Redesigning an antibody against the Algoriphagus DUF4174 protein

A glutamate at the head of an alternating run of glutamates marks this site on the DUF4174 domain-containing protein from Algoriphagus. It lies in an acidic loop, which the starting antibody Fv approached with both chains. All structures and binding effects described here were computed, not measured, and may be mistaken.

Target: MIRLGIIGLVLVTWILQAEQGMELKDFRWENRVLILRDVQLGEINEDDFKERKLVYVQFLSDTLSATNFEGEIEPESFKEFLDIRPTENWFLIGLDGGLKSKGSKLPKISDIFRIIDAMPMRQSEMRKGKKDGKF

Starting antibody: VH: EVQLVESGGGLVQPGGSLRLSCAASGYDFSDSTHHWVRQAPGKGLEWVARVDAKRGKTSYNQKFKGRFTLSVDNSKNTAYLQMNSLRAEDTAVYYCARYQLRWWGQGTLVTVSS VL: DIQMTQSPSSLSASVGDRVTITCRSSQSKKYKKYSESPHWYQQKPGKAPKLLIYTTSILKSGVPSRFSGSGSGTDFTLTISSLQPEDFATYFCSQKFRFPWTFGQGTKVEIK

Modelled complex:
Amino acid sequence: MIRLGIIGLVLVTWILQAEQGMELKDFRWENRVLILRDVQLGEINEDDFKERKLVYVQFLSDTLSATNFEGEIEPESFKEFLDIRPTENWFLIGLDGGLKSKGSKLPKISDIFRIIDAMPMRQSEMRKGKKDGKF
Amino acid sequence: EVQLVESGGGLVQPGGSLRLSCAASGYDFSDSTHHWVRQAPGKGLEWVARVDAKRGKTSYNQKFKGRFTLSVDNSKNTAYLQMNSLRAEDTAVYYCARYQLRWWGQGTLVTVSS
Amino acid sequence: DIQMTQSPSSLSASVGDRVTITCRSSQSKKYKKYSESPHWYQQKPGKAPKLLIYTTSILKSGVPSRFSGSGSGTDFTLTISSLQPEDFATYFCSQKFRFPWTFGQGTKVEIK
């Protein structure tokens, strides 16, 4: 459990503590990402998002306005993603970093969950969670 | 049901050390971010630190530079706050919290006094 | 660090009164790419804080509709439209976009 101490604790600790916010690519293999432009998600069920490793990043008037991520977001990479995709207002990014679904009008969050729950990696997570007794 | 239970508070002399524990249940501990927030008697809230054990990131309020260390034990669903070189001004109730401080424990009192 | 400044520090009010609490962020121009979106907490004596409102105006499930939040830029407001006996408490705003996360000094709402 003390891997940081093995790889040069001081250097690794400084890198981790000094890093600026997460870019879109930094979520790959960590979280699924729901990117929102000029649509508001409102209240979320936190456990439903956590269970699916789902982070949302909401922009209003070209500024980051909301997220459920508990760290800092670096908004420029998300704005670059949005700038080359001008016709949609929501985007679902899979764990592999790939764009899985998108549209102009945000569907009910339950529809987003259904898309996620049909993904092979999500189904594997649900099977593993049952076997390990927590998730 | 989500539960966070702090323990390890008590009376300690200045310069001493304490280790606080936050035992958690009702959610996936290893896939969550955990925080410590403190409140001195009659005072406001002060964020101390958080750990994102999934990504290997810790963040500390610089005010506590070098004195406090946050760690986790995923096998015990427990977060720890190691507090060293304690001072009278560290006297406070210490709360464990998770998920953008939306879920809070009951707190554990730390008193630093001769 | 981003400072969150609340006003007033205390107020006295009667059941049924409309109560307004303000929170101002010290956000600098270098953070312009972020919209301040404070969270609001209620705390009663001897209890942990309870989240009421997050991201400026979103009411947490189970919180009465007499609570509302508003604001933009660096100036934000928590409003209780008709104060009830259970609303006498201390209220805090907070920011959670930049570490260290910071809280306002608190506003104590007391019975007149």

Numbering runs sequentially along each chain. That glutamate, target E70, was initially surrounded by heavy-chain T33, H35, Y99 and Q100 and light-chain W101. Each mutant was built on, and compared with, the best design so far.

Heavy-chain D28→Y with light-chain S61→Y was predicted to bind more weakly and was dropped. D28, in CDR-H1, had only grazed target K134, while S61, in CDR-L2, had hydrogen-bonded through its backbone to target E43. The mutant could not be placed reliably, so the tyrosines' contacts were unknown.

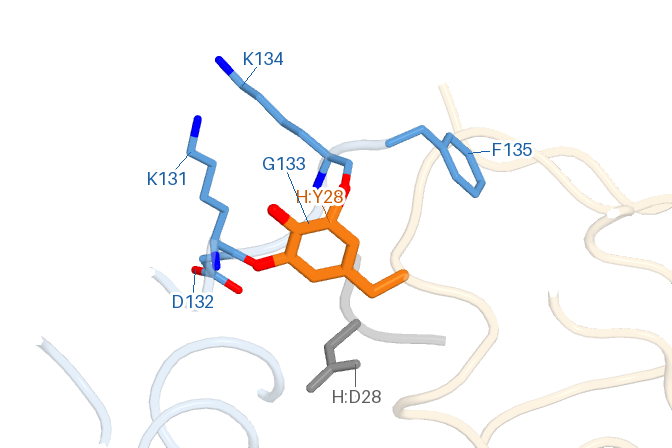
Heavy-chain D28→Y near target K131 to F135, with the old side chain gray, the new one orange and target residues blue. Dashes in these pictures mark polar contacts in a single prediction; the discussion ignores those that don't recur across predictions.

Heavy-chain D28→N with light-chain S61→D also gave weaker predicted binding and was discarded. An aspartate beside target E43 might have been repelled, but without a trustworthy pose this remained a guess.

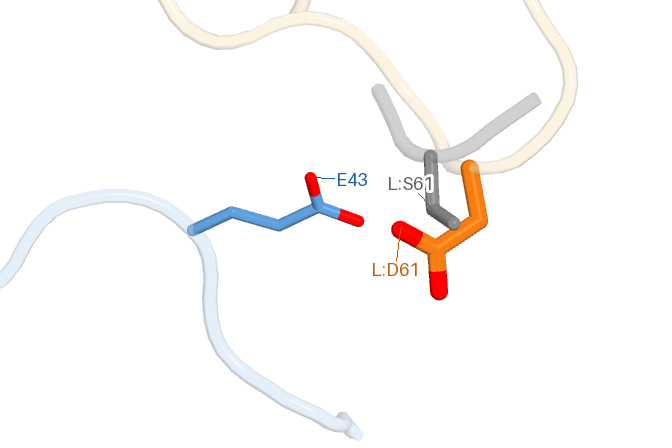
Light-chain S61→D beside target E43, overlaid on the earlier pose.

Combining heavy-chain Y99→N with light-chain S61→V weakened predicted binding, leaving the starting design in place. Y99, in CDR-H3, had rested against target E46 and K50 and made a backbone hydrogen bond to E70. Asparagine offers much less packing surface, but the pose was uncertain and either mutation could have been responsible.

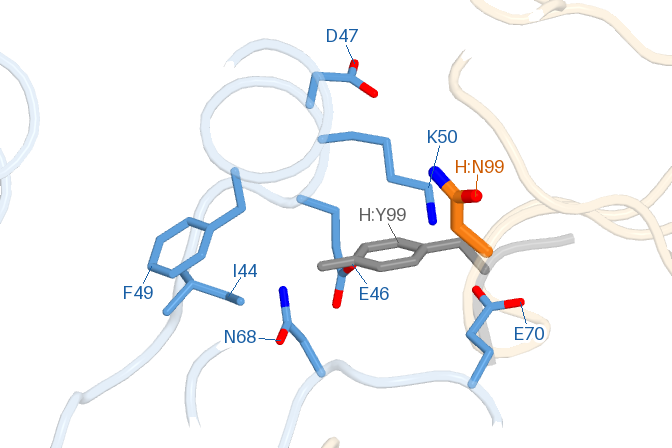
Heavy-chain Y99→N among target E46, K50, N68 and E70.

The mutant carrying light-chain Y34→K and I58→R was predicted to bind far more weakly and was rejected. Y34, in CDR-L1, had lain against target L64 and P75 and hydrogen-bonded to the I73 backbone. I58, in CDR-L2, had covered target G42 and E43. No dependable pose emerged, but adding positive charge near an acidic target apparently could not make up for losing these packing side chains.

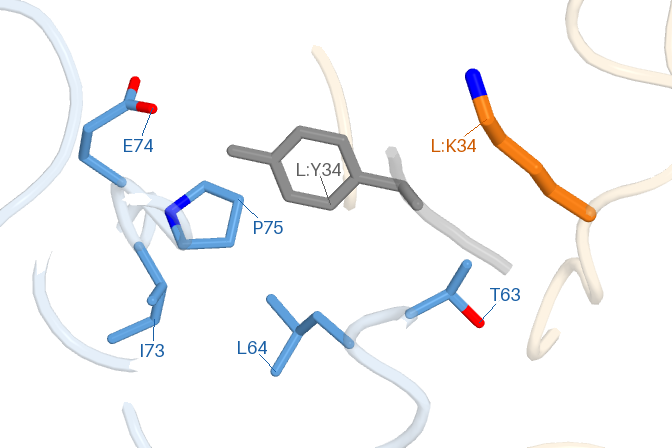
Light-chain Y34→K near target L64, I73 and P75, overlaid on the earlier pose.

Heavy-chain K57→W was predicted to bind far more tightly and became the best design so far. In CDR-H2, the lysine had merely brushed target Q20 and M22, whereas tryptophan lay across Q20, G21 and M22. Glycine leaves its backbone exposed, which probably suited a broad, flat ring. The pose shifted, and heavy-chain R98 gained a salt bridge to target E70 and heavy-chain R50 a hydrogen bond to the Q20 backbone, although heavy-chain T33 stopped packing against E70.

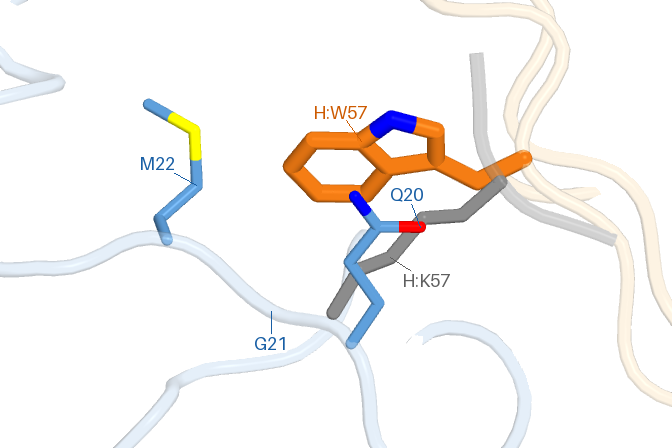
Heavy-chain K57→W at target Q20, G21 and M22, with the earlier binder overlaid on the mutant's pose.

With light-chain S35→T and Y54→K, predicted binding was weaker, and neither mutation was kept. Threonine in CDR-L1 preserved the serine's contacts with target L64 and S65. In the framework, lysine replaced the tyrosine's hydrogen bond to target E43 with a salt bridge. Exposed salt bridges often gain little because water already solvates both charges, and heavy-chain R50 also lost its bond to target Q20.

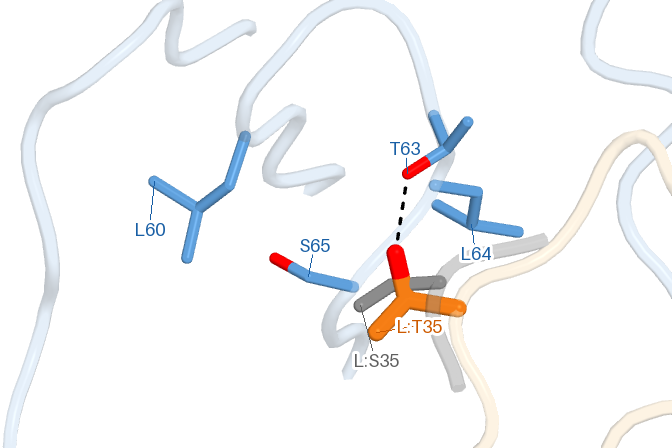
Light-chain S35→T beside target T63, L64 and S65.

Light-chain K29→D with S57→N led to tighter predicted binding, and both were carried forward. Neither original residue had steadily touched the target, and the replacements, in CDR-L1 and CDR-L2, only skimmed target T63 and Q40 respectively. The benefit may have been indirect, since heavy-chain T33 gained a backbone-to-backbone hydrogen bond with target E70, though heavy-chain R102 lost its salt bridge to E46.

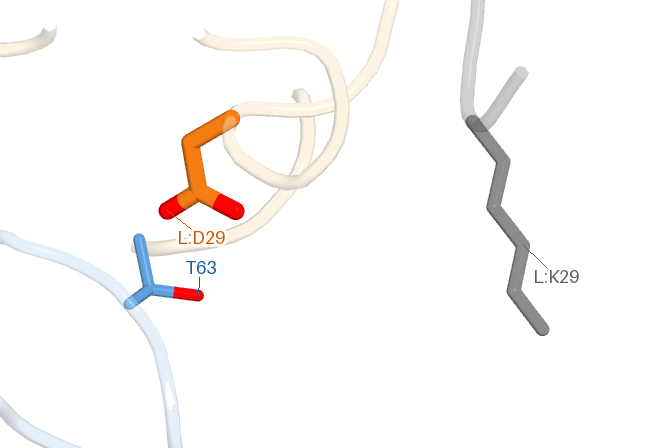
Light-chain K29→D near target T63, with the earlier binder overlaid on the mutant's pose.

Heavy-chain T58→S left predicted binding about the same and was not adopted. At this CDR-H2 position, threonine had grazed target Q17 and serine grazed A18, so the missing methyl group probably had little to do.

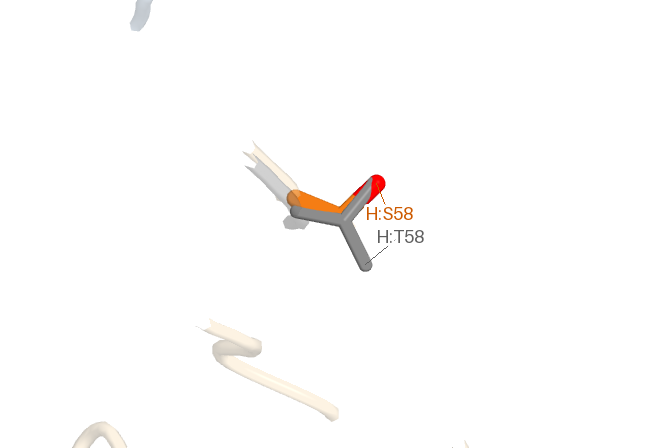
Heavy-chain T58→S, with no target residue close enough to draw.

Heavy-chain T58→S, now joined by light-chain E36→G and P100→S, was predicted to bind more tightly, and all three were retained. Light-chain position 36, in CDR-L1, went from brushing target S65 and T67 to brushing L64, while position 100, in CDR-L3, made no steady contact either way. The pose moved, restoring the salt bridge from heavy-chain R102 to target E46 and letting heavy-chain Q100 hydrogen-bond to the T67 and F69 backbones. Because T58→S alone had been neutral, the light-chain mutations probably mattered, perhaps by removing a negative charge or loosening the loops.

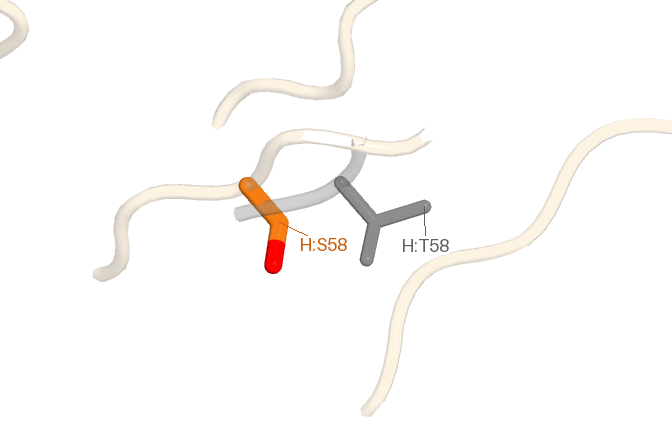
Heavy-chain T58→S in the triple mutant, with no target residue near enough to show.

Predicted binding became weaker with heavy-chain W57→R and S58→I, so the pair was set aside. Arginine still lay against target G21 and M22 but lost the tryptophan's packing on Q20, and isoleucine, like serine, hardly reached the target. Together with the earlier lysine, this suggested that position 57 preferred a broad ring to a flexible cation, although the isoleucine may have contributed.

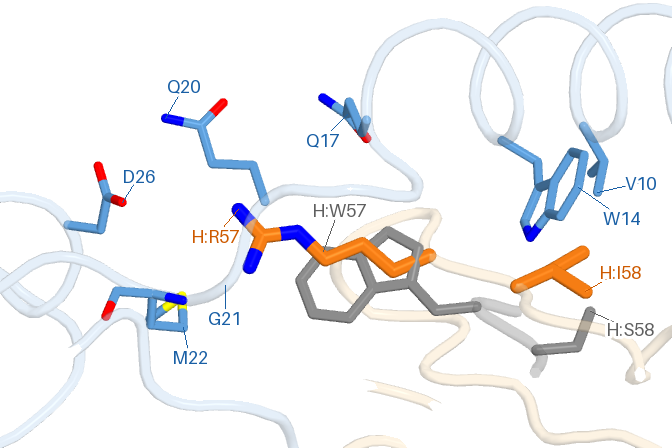
Heavy-chain W57→R and S58→I near target Q17, Q20, G21 and M22.

Light-chain P38→L made no appreciable difference to predicted binding and was left out. Neither residue, in CDR-L1, held a steady target contact, and losing the hydrogen bond between neighboring light-chain S37 and the target S65 backbone seemed to cost little.

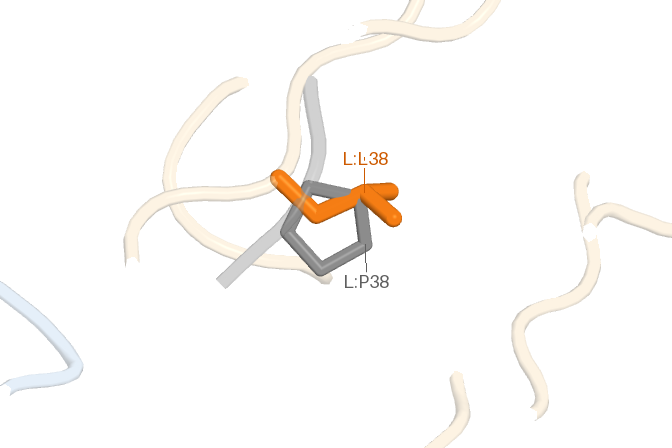
Light-chain P38→L, with no target residue within drawing range.

The heavy-chain S32→Y mutant was predicted to bind more weakly and was not kept. This CDR-H1 serine had hydrogen-bonded to target E70, whereas tyrosine pressed against K50 and E70. The pose shifted, heavy-chain T33 exchanged its backbone-to-backbone bond with E70 for other contacts, and heavy-chain W57 lifted off target G21. The ring was probably too large for the space.

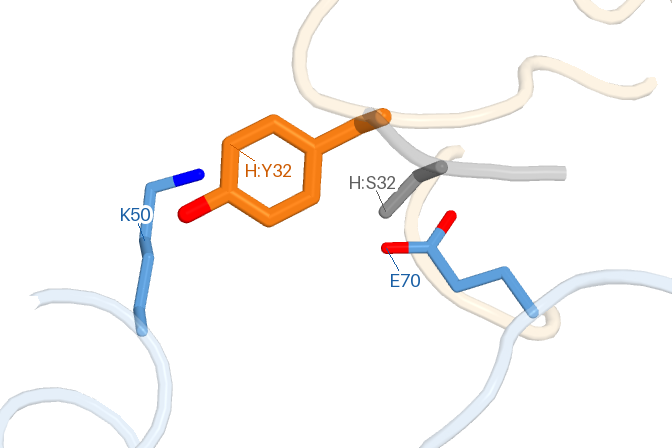
Heavy-chain S32→Y beside target K50 and E70.

Heavy-chain D52→M with light-chain F99→W produced tighter predicted binding and became the best design so far. In CDR-H2, aspartate had sat loosely near target G71 and E72, while methionine packed against M22, F69 and G71, replacing a possibly repelled charge with nonpolar contact. In CDR-L3, tryptophan kept the phenylalanine's contacts with target Q20, G21 and E72 and extended to I73 and E74. Both changes plausibly helped, but neither was tested alone.

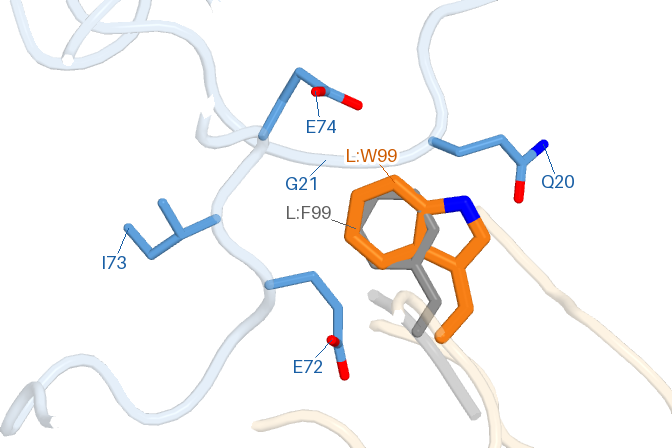
Light-chain F99→W among target Q20, G21, E72, I73 and E74.

Heavy-chain S32→L was predicted to bind far more weakly and was discarded. Serine by then only lightly touched target E70 and G71. Leucine packed against E70, but the backbone-to-backbone bonds from heavy-chain D31 to target G71 and from heavy-chain T33 to E70 disappeared, along with T33's hydrogen bond to E72. As with tyrosine, bulk here seemed to disrupt the close pairing of the two loops.

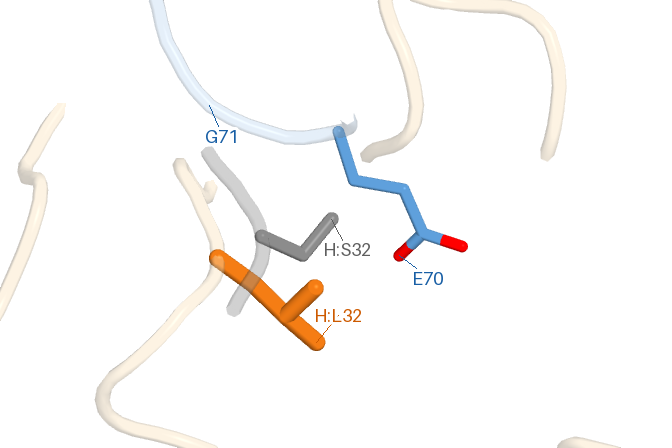
Heavy-chain S32→L next to target E70 and G71.

Pairing heavy-chain M52→S with light-chain R98→Y gave weaker predicted binding, and neither was adopted. Serine lost the methionine's packing on target M22, F69 and G71, and tyrosine, in CDR-L3, lost the arginine's salt bridge to target E74. Neither replacement made steady contact, so either loss could have explained the result.

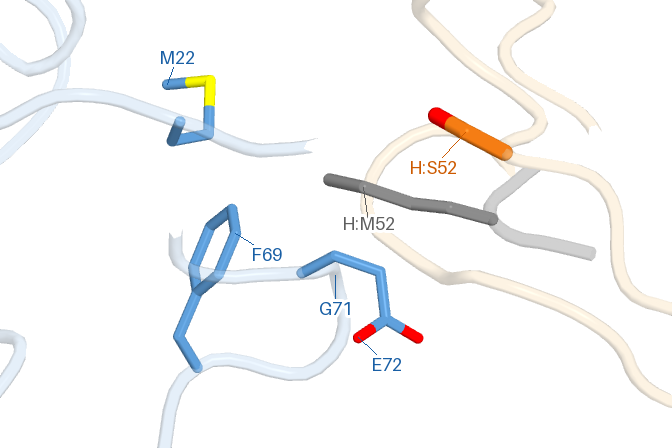
Heavy-chain M52→S near target M22, F69, G71 and E72.

The best design overall carried heavy-chain D52→M, K57→W and T58→S and light-chain K29→D, E36→G, S57→N, F99→W and P100→S. It was predicted to bind far more tightly than the starting antibody, with a confidently modelled interface.

Final antibody: VH: EVQLVESGGGLVQPGGSLRLSCAASGYDFSDSTHHWVRQAPGKGLEWVARVMAKRGWSSYNQKFKGRFTLSVDNSKNTAYLQMNSLRAEDTAVYYCARYQLRWWGQGTLVTVSS VL: DIQMTQSPSSLSASVGDRVTITCRSSQSDKYKKYSGSPHWYQQKPGKAPKLLIYTTNILKSGVPSRFSGSGSGTDFTLTISSLQPEDFATYFCSQKFRWSWTFGQGTKVEIK

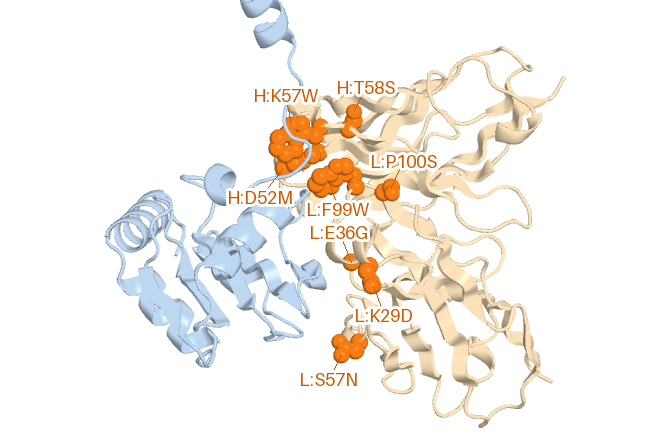
The final complex, with the target pale blue, the antibody pale orange and mutated side chains as orange spheres.

For this target, the predictions favored broad or nonpolar side chains over the Q20 to M22 stretch and the adjoining F69 to E74 loop. Tryptophan at heavy-chain 57 had the clearest support, followed by methionine at heavy-chain 52 together with tryptophan at light-chain 99. A small residue at heavy-chain 32 appeared to let its neighbors pair with the backbone of target E70 and G71.

Around that core, the favored model matched target glutamates with positive partners: E70 with heavy-chain R98, E46 with heavy-chain R102, E72 with light-chain K96 and E74 with light-chain R98. It also kept the packing of heavy-chain Y99 and light-chain Y34 and I58, although these were only ever mutated in pairs. The predictions argued against bulk at heavy-chain 32, and against trading packing side chains for lysine or arginine simply because the target site is acidic.